Researcher: The target is a Cro/CI family transcriptional regulator from Pseudomonas.

Target sequence: MTYDEALKHFRTGRAIGDALRVTGSRVSQCRTAGGFSYPMQCVLEKESGGALVARREDDPAQALNDTAA

Starting minibinder: SPPPTPADLQRRDAMLLLNAALDLIREKLARSSDPETRRQLREAGEAARRLMASIPGMSGQDSQRLAAEVMQRVRRAGQ

The predicted pose of the binder on its target:
């Protein structure tokens, strides 16, 4: 899922942080980075009951991981 | 102390996911009386704990891949 999709589901950055069990500052860092890591997306998929879908291509570090492989 | 590396951040996020997997295991165990489902959940919990112990010496990419596999195993349990 994208940051905007997670925000639409959870309504606030604070609610996203509560679902991830991270600070609002950490959520803001994810927004600035262009989204959530794939593991964080998996947590949000679980917390949304499957309404949000974790996708590797939505991980902002995906291009770096691909080039490092 | 030195700043975290990209791999340190990947391992941290893998740990975050494994903690969420243990929470889901506890939630599913509270709702399920089926012996096979309960066995699957206990085995997944042991796998999660073993993986958490191994993460400090693991690559960031492997830690995230294996953590995602554990969560999928937990979600599939009893389905």
């Amino acid at each position: 899922m994208t940051y905007d999709e997670a925000l639409k589901h959870f309504r606030t950055g604070r609610a996203i942080g509560d679902a991830l069990r991270v600070t609002g500052s950490r959520v803001s860092q994810c927004r600035t980075a262009g989204g959530f890591s794939y593991p964080m997306q998996c947590v949000l998929e679980k917390e949304s009951g499957g309404a949000l879908v974790a996708r590797r291509e939505d991980d902002p570090a995906q291009a770096l991981n691909d080039t490092a492989a | 102390s030195p700043p975290p590396t990209p791999a340190d951040l990947q391992r941290r996020d893998a740990m975050l996911l494994l903690n969420a997997a243990l929470d889901l295991i506890r939630e599913k165990l509270a709702r399920s009386s089926d012996p096979e489902t309960r066995r699957q959940l206990r085995e997944a919990g042991e796998a999660a704990r073993r993986l958490m112990a191994s993460i400090p010496g693991m690559s960031g990419q492997d830690s995230q891949r294996l953590a995602a596999e554990v969560m999928q195993r937990v979600r599939r349990a009893g389905q």

Modeller: All structures and outcomes here are computed predictions, untested by experiment.

Researcher: Binder L17 rests on target P39, C42 and V43, and binder Q64 on P39. How does L17F with Q64L fare?

Modeller: Predicted binding is greatly impaired, with no reliable pose. Phenylalanine may crowd that helical patch, though either change could be responsible.

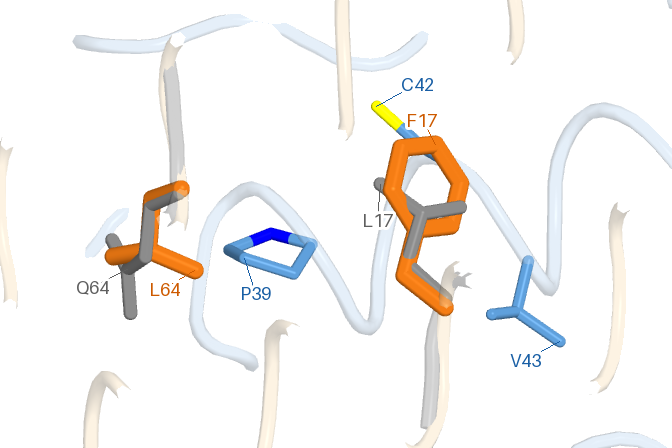
L17F and Q64L overlaid on the earlier pose, with old side chains gray, new ones orange, and target P39, C42 and V43 blue. The close-ups each come from a single predicted structure, whose polar contacts are dashed; the text follows the consensus of the predictions, so the two can differ.

Researcher: Binder L24 touches target K46, and binder A68 touches target Y38. Does L24Y with A68W weaken or strengthen binding?

Modeller: It sharply weakens predicted binding. No convincing complex forms, perhaps because the aromatic rings need too much room.

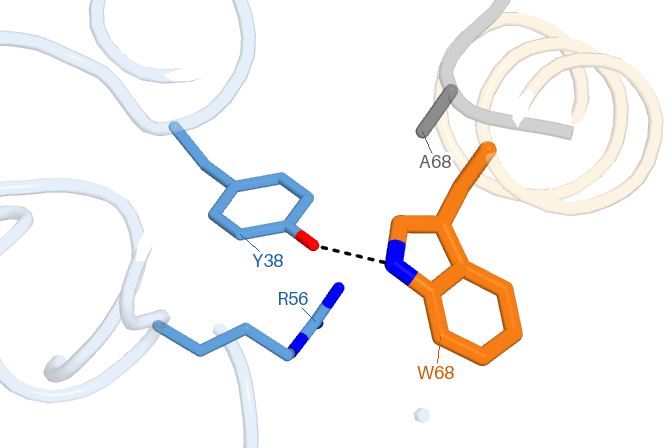
A68W with target Y38 and R56.

Researcher: Binder D23 and R75 form salt bridges with target R21 and E45, respectively. With D23E and R75H, does the binder hold on any differently?

Modeller: Yes, it is predicted to lose much of its hold. Its placement is uncertain, so contacts cannot explain why.

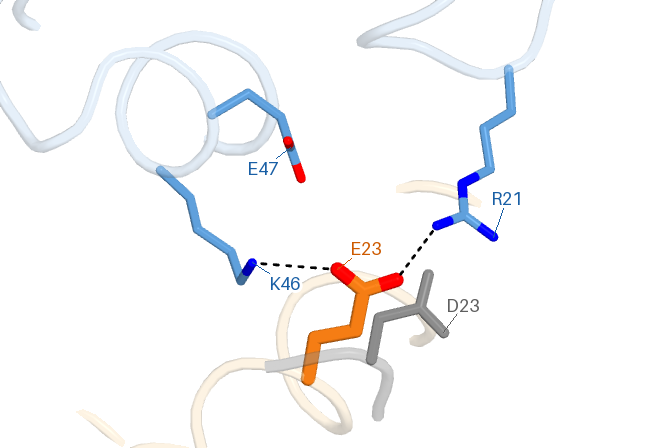
D23E with target R21, K46 and E47.

Researcher: Binder S54 has no steady target contact, while A68 meets target Y38. Does S54A with A68V hold on as well as before?

Modeller: Yes, and far better in the prediction, making this the incumbent. V68 still meets Y38, and A54 stays out of contact. Valine probably fills the space more snugly, though S54A could help by stabilising its helix.

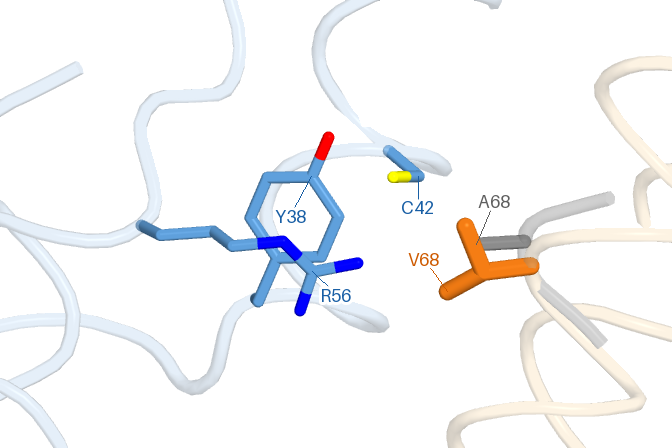
A68V with target Y38, C42 and R56.

Researcher: In this incumbent, D13 hydrogen-bonds to target S37 and touches P39 and M40, while binder L16 meets target V22. What do D13M and L16F do?

Modeller: They severely impair modelled binding, leaving no dependable pose. Methionine cannot replace aspartate's hydrogen bond, and phenylalanine may be too bulky.

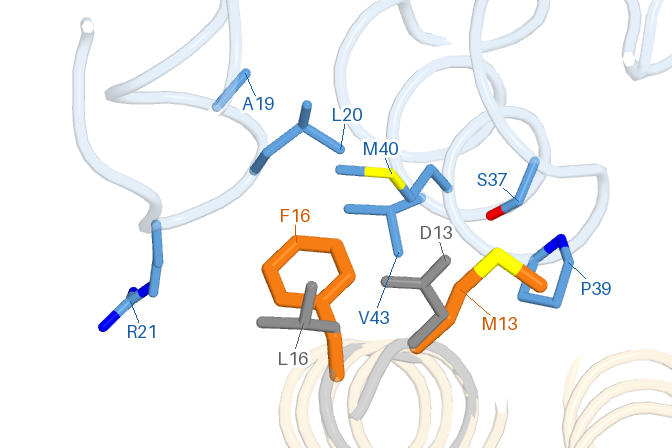
D13M and L16F overlaid on the earlier pose near target L20, S37, P39 and M40.

Researcher: Does D13P with L24V, changing the binder's contacts around target S37 and K46, weaken or strengthen binding?

Modeller: Predicted binding is much weaker, and the pose is unresolved. Proline removes the hydrogen-bonding side chain and may distort the first helix, although this pair does not isolate it.

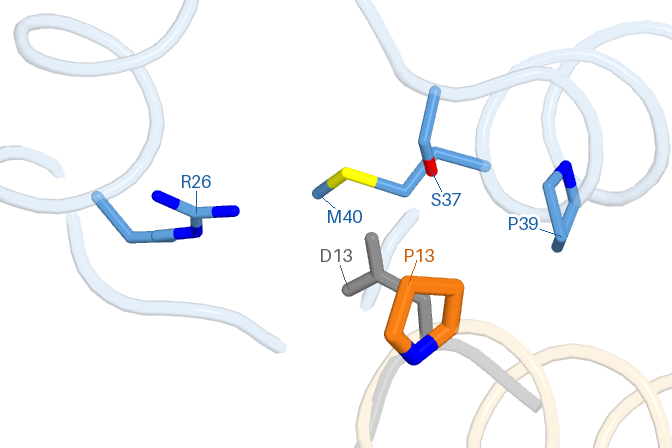
D13P overlaid on the earlier pose near target R26, S37, P39 and M40.

Researcher: Binder L17 covers target P39, C42 and V43, and binder E27 pairs with target K46. Do L17E and E27D alter the hold?

Modeller: Yes, the computed hold drops steeply, with no credible placement. Burying a charge against that nonpolar patch is probably costly, and aspartate also has less reach than glutamate.

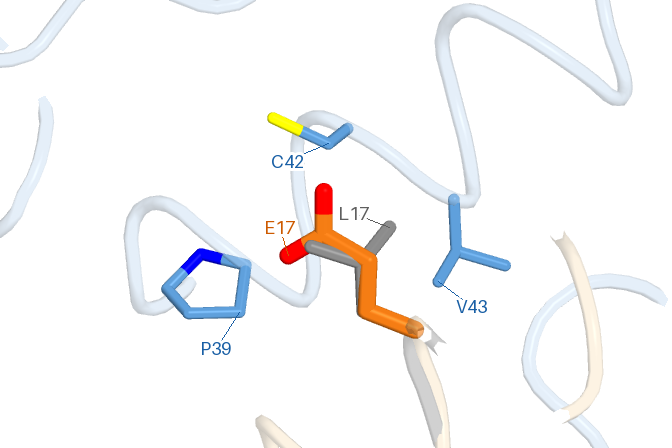
L17E overlaid on the earlier pose near target P39, C42 and V43.

Researcher: Binder L24 touches target K46, while binder R75 bridges to target E45 and hydrogen-bonds to the backbone of C42. Does L24V with R75H hold on as well?

Modeller: Yes, about as well by prediction, so the incumbent stays. V24 still touches K46, while H75 has no steady partner. The arginine's contacts seem dispensable here, and tolerance of valine points to D13P in the earlier loss.

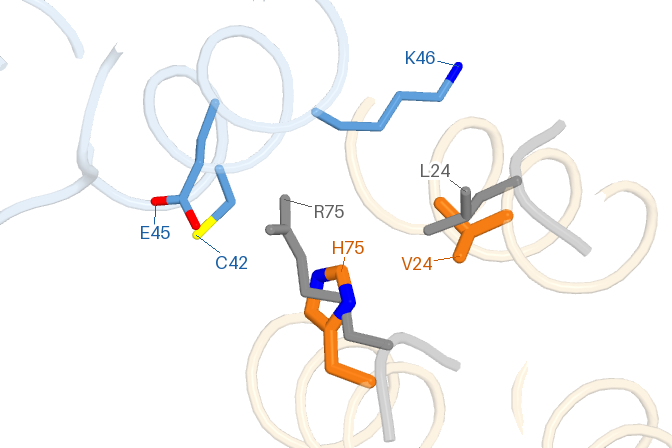
L24V and R75H with target C42, E45 and K46.

Researcher: Binder L24 lies against target K46, and binder Q61 has no regular partner. What is the outcome of L24E with Q61L?

Modeller: Predicted binding is essentially unchanged, and neither is kept. E24 still lies against K46, and L61 gains no lasting contact. Position 24 apparently need not be strictly hydrophobic.

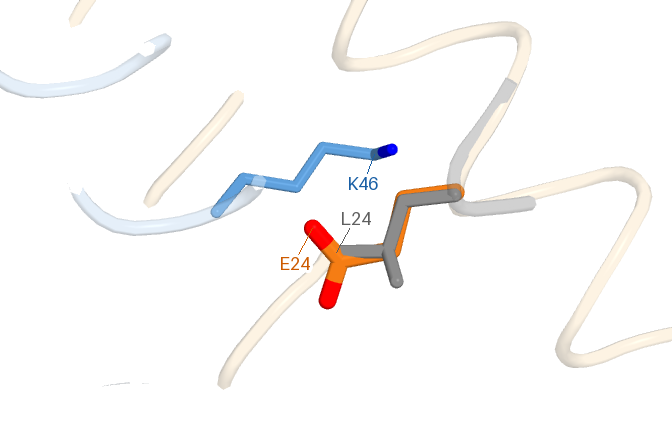
L24E with target K46.

Researcher: Binder D13 sits by target S37, P39 and M40, and binder L24 by target K46. Do D13W and L24W weaken or strengthen binding?

Modeller: They greatly weaken it in the prediction, and no clear pose emerges. The lost hydrogen bond or either large ring could be the cause.

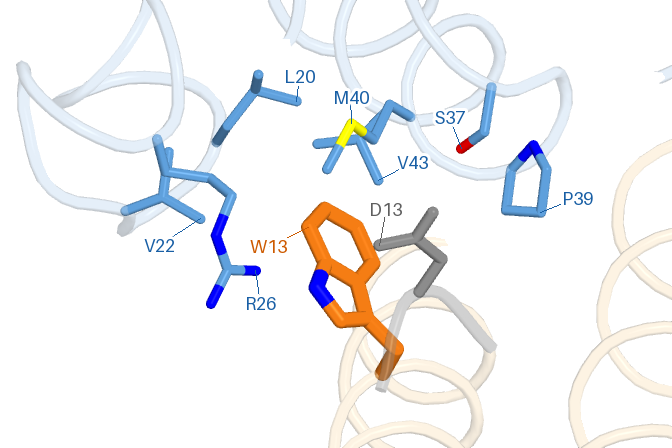
D13W with target R26, S37, P39 and M40.

Researcher: Binder E27 pairs with target K46, and binder V68 rests on target Y38. With E27Q and V68M, is the hold any different?

Modeller: Yes, the expected hold is far poorer, without a trustworthy pose. Methionine may be too long beside Y38, though the charge at binder position 27 disappears too.

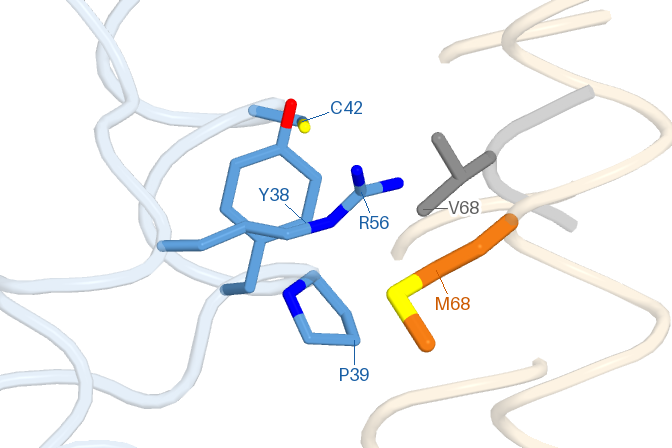
V68M with target Y38, P39, C42 and R56.

Researcher: Binder L17 contacts target P39, C42 and V43, and binder M71 contacts target K46. Does L17I with M71K hold on as well?

Modeller: No, it is predicted to hold far less well, and the binder shifts. I17 meets target Y38, P39 and C42, and binder A20 reaches C42. Binder K71 and D23 gain salt bridges to target E45 and K46, respectively, but binder D13 loses target S37 and M40. The new charge pairs apparently cannot make up for the disturbed fit.

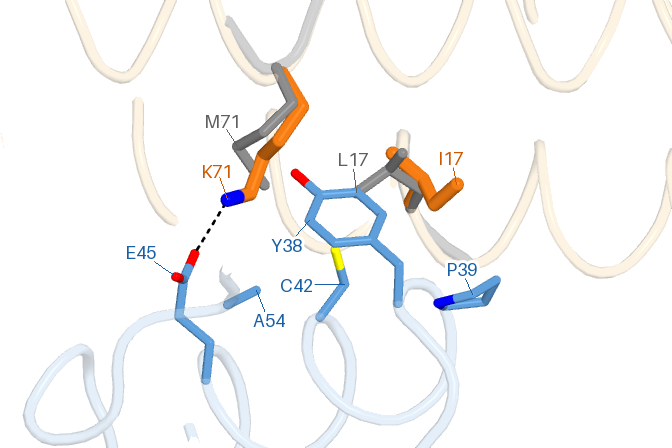
L17I and M71K near target Y38, P39, C42 and E45, with the old binder overlaid on the new pose.

Researcher: Binder R12 touches the similarly charged target R26, and binder D23 pairs with target R21. How would you characterise R12E with D23E?

Modeller: Predicted binding improves, giving a new incumbent. E12 has no steady contact, while E23 bridges to both target R21 and K46, despite the nearby negative E47. Relieved repulsion, longer reach or both may help. D23E also appeared in an earlier loss, so the accompanying changes seem to matter.

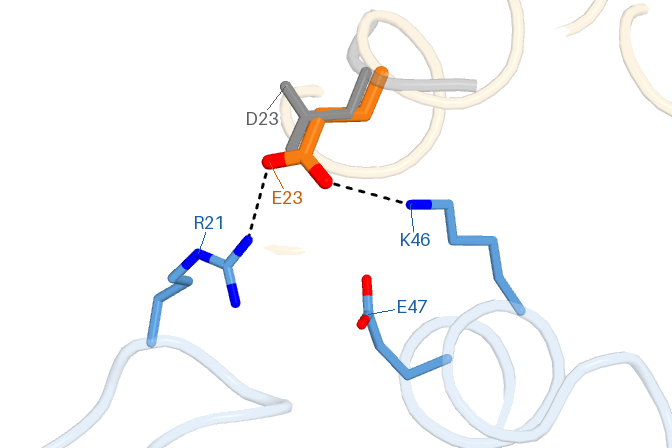
D23E with target R21, K46 and E47.

Researcher: Binder Q10 has no steady contact, and E27 bridges to target K46. Does Q10M with E27I weaken or strengthen binding?

Modeller: Neither, as modelled binding stays about level, and the incumbent remains. Neither new residue engages the target consistently. Binder E23 may already satisfy K46, making the lost bridge expendable.

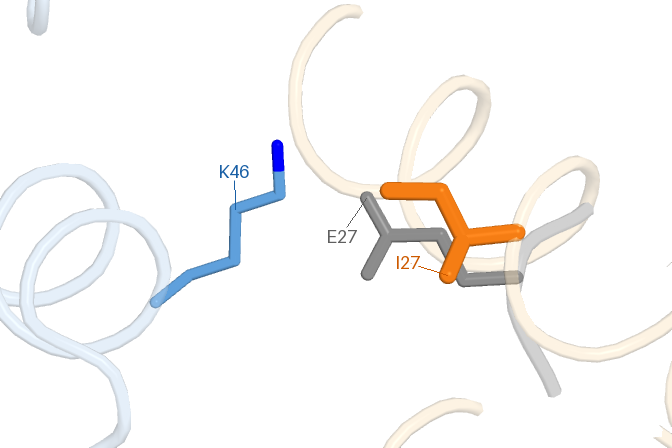
E27I with target K46.

Researcher: Binder L16 touches target V22, while binder Q61 lacks a partner. Do L16I and Q61E change the hold?

Modeller: Not really, according to the prediction, and neither carries forward. I16 keeps the V22 contact and E61 gains none, suggesting that a similarly sized aliphatic residue suffices at 16.

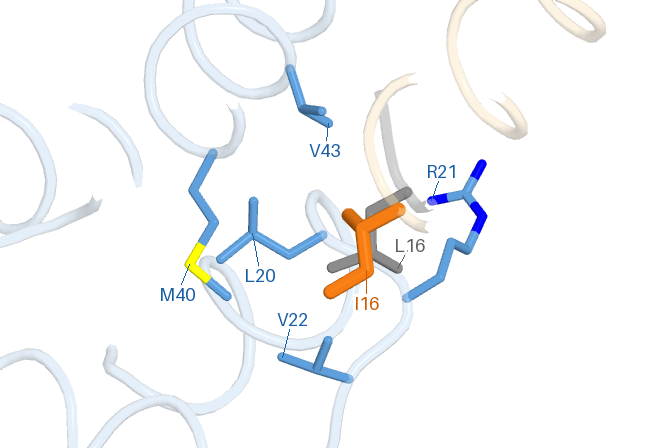
L16I with target L20, V22 and M40.

Researcher: Binder L16 and V68 meet target V22 and Y38, respectively. Does L16W with V68Q still hold on as well?

Modeller: No, its predicted hold is much worse, with no settled pose. Tryptophan may overfill its site, and the longer, polar glutamine may suit Y38 poorly.

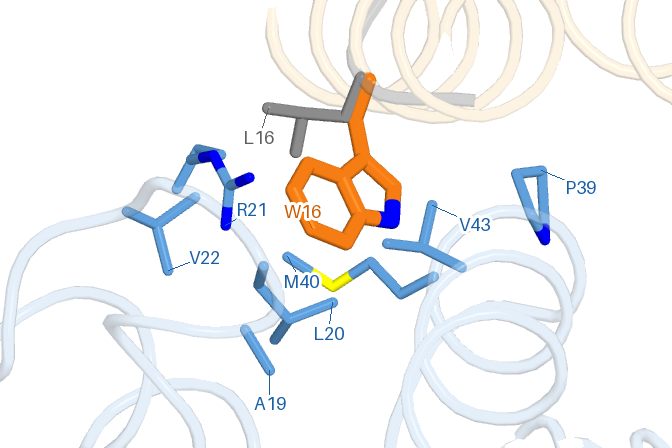
L16W overlaid on the earlier pose near target L20, V22, M40 and V43.

Researcher: Which design is best overall?

Modeller: The one carrying R12E, D23E, S54A and A68V, which has a confidently modelled interface and is predicted to bind far better than the start.

Its sequence: SPPPTPADLQREDAMLLLNAALELIREKLARSSDPETRRQLREAGEAARRLMAAIPGMSGQDSQRLAVEVMQRVRRAGQ

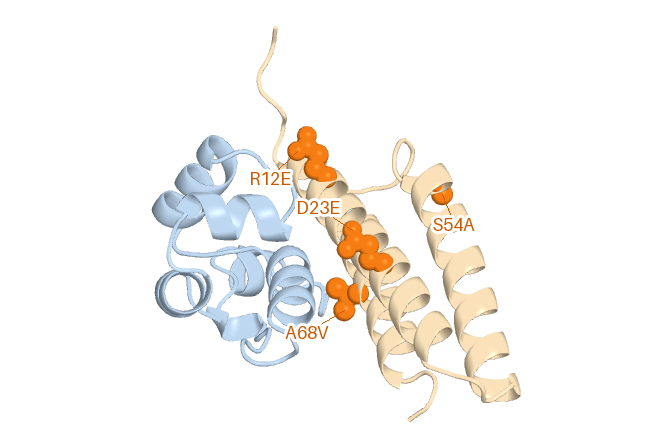
The final complex, with the target pale blue, the binder pale orange and side chains that differ from the start as orange spheres.

Researcher: What does this target want from a binder?

Modeller: The predictions favor a closely fitted aliphatic centre: binder L17 on target P39, C42 and V43, binder A20 on V43, leucine or isoleucine at 16 on target V22, and valine at 68 on target Y38.

Around it, they favor acidic side chains. In the best design, binder D13 hydrogen-bonds to target S37 and pairs with R26, binder E23 reaches target R21 and K46, and binder position 12 no longer puts a positive charge near R26. Binder position 24 accepts valine or glutamate, and the salt bridges from 27 and 75 each appear optional in the improved designs.

Because changes come in pairs, individual causes remain inferences. Still, the predictions argue against replacing binder D13 or L17, putting aromatic rings at 16 or 24, or using long or bulky side chains at 68.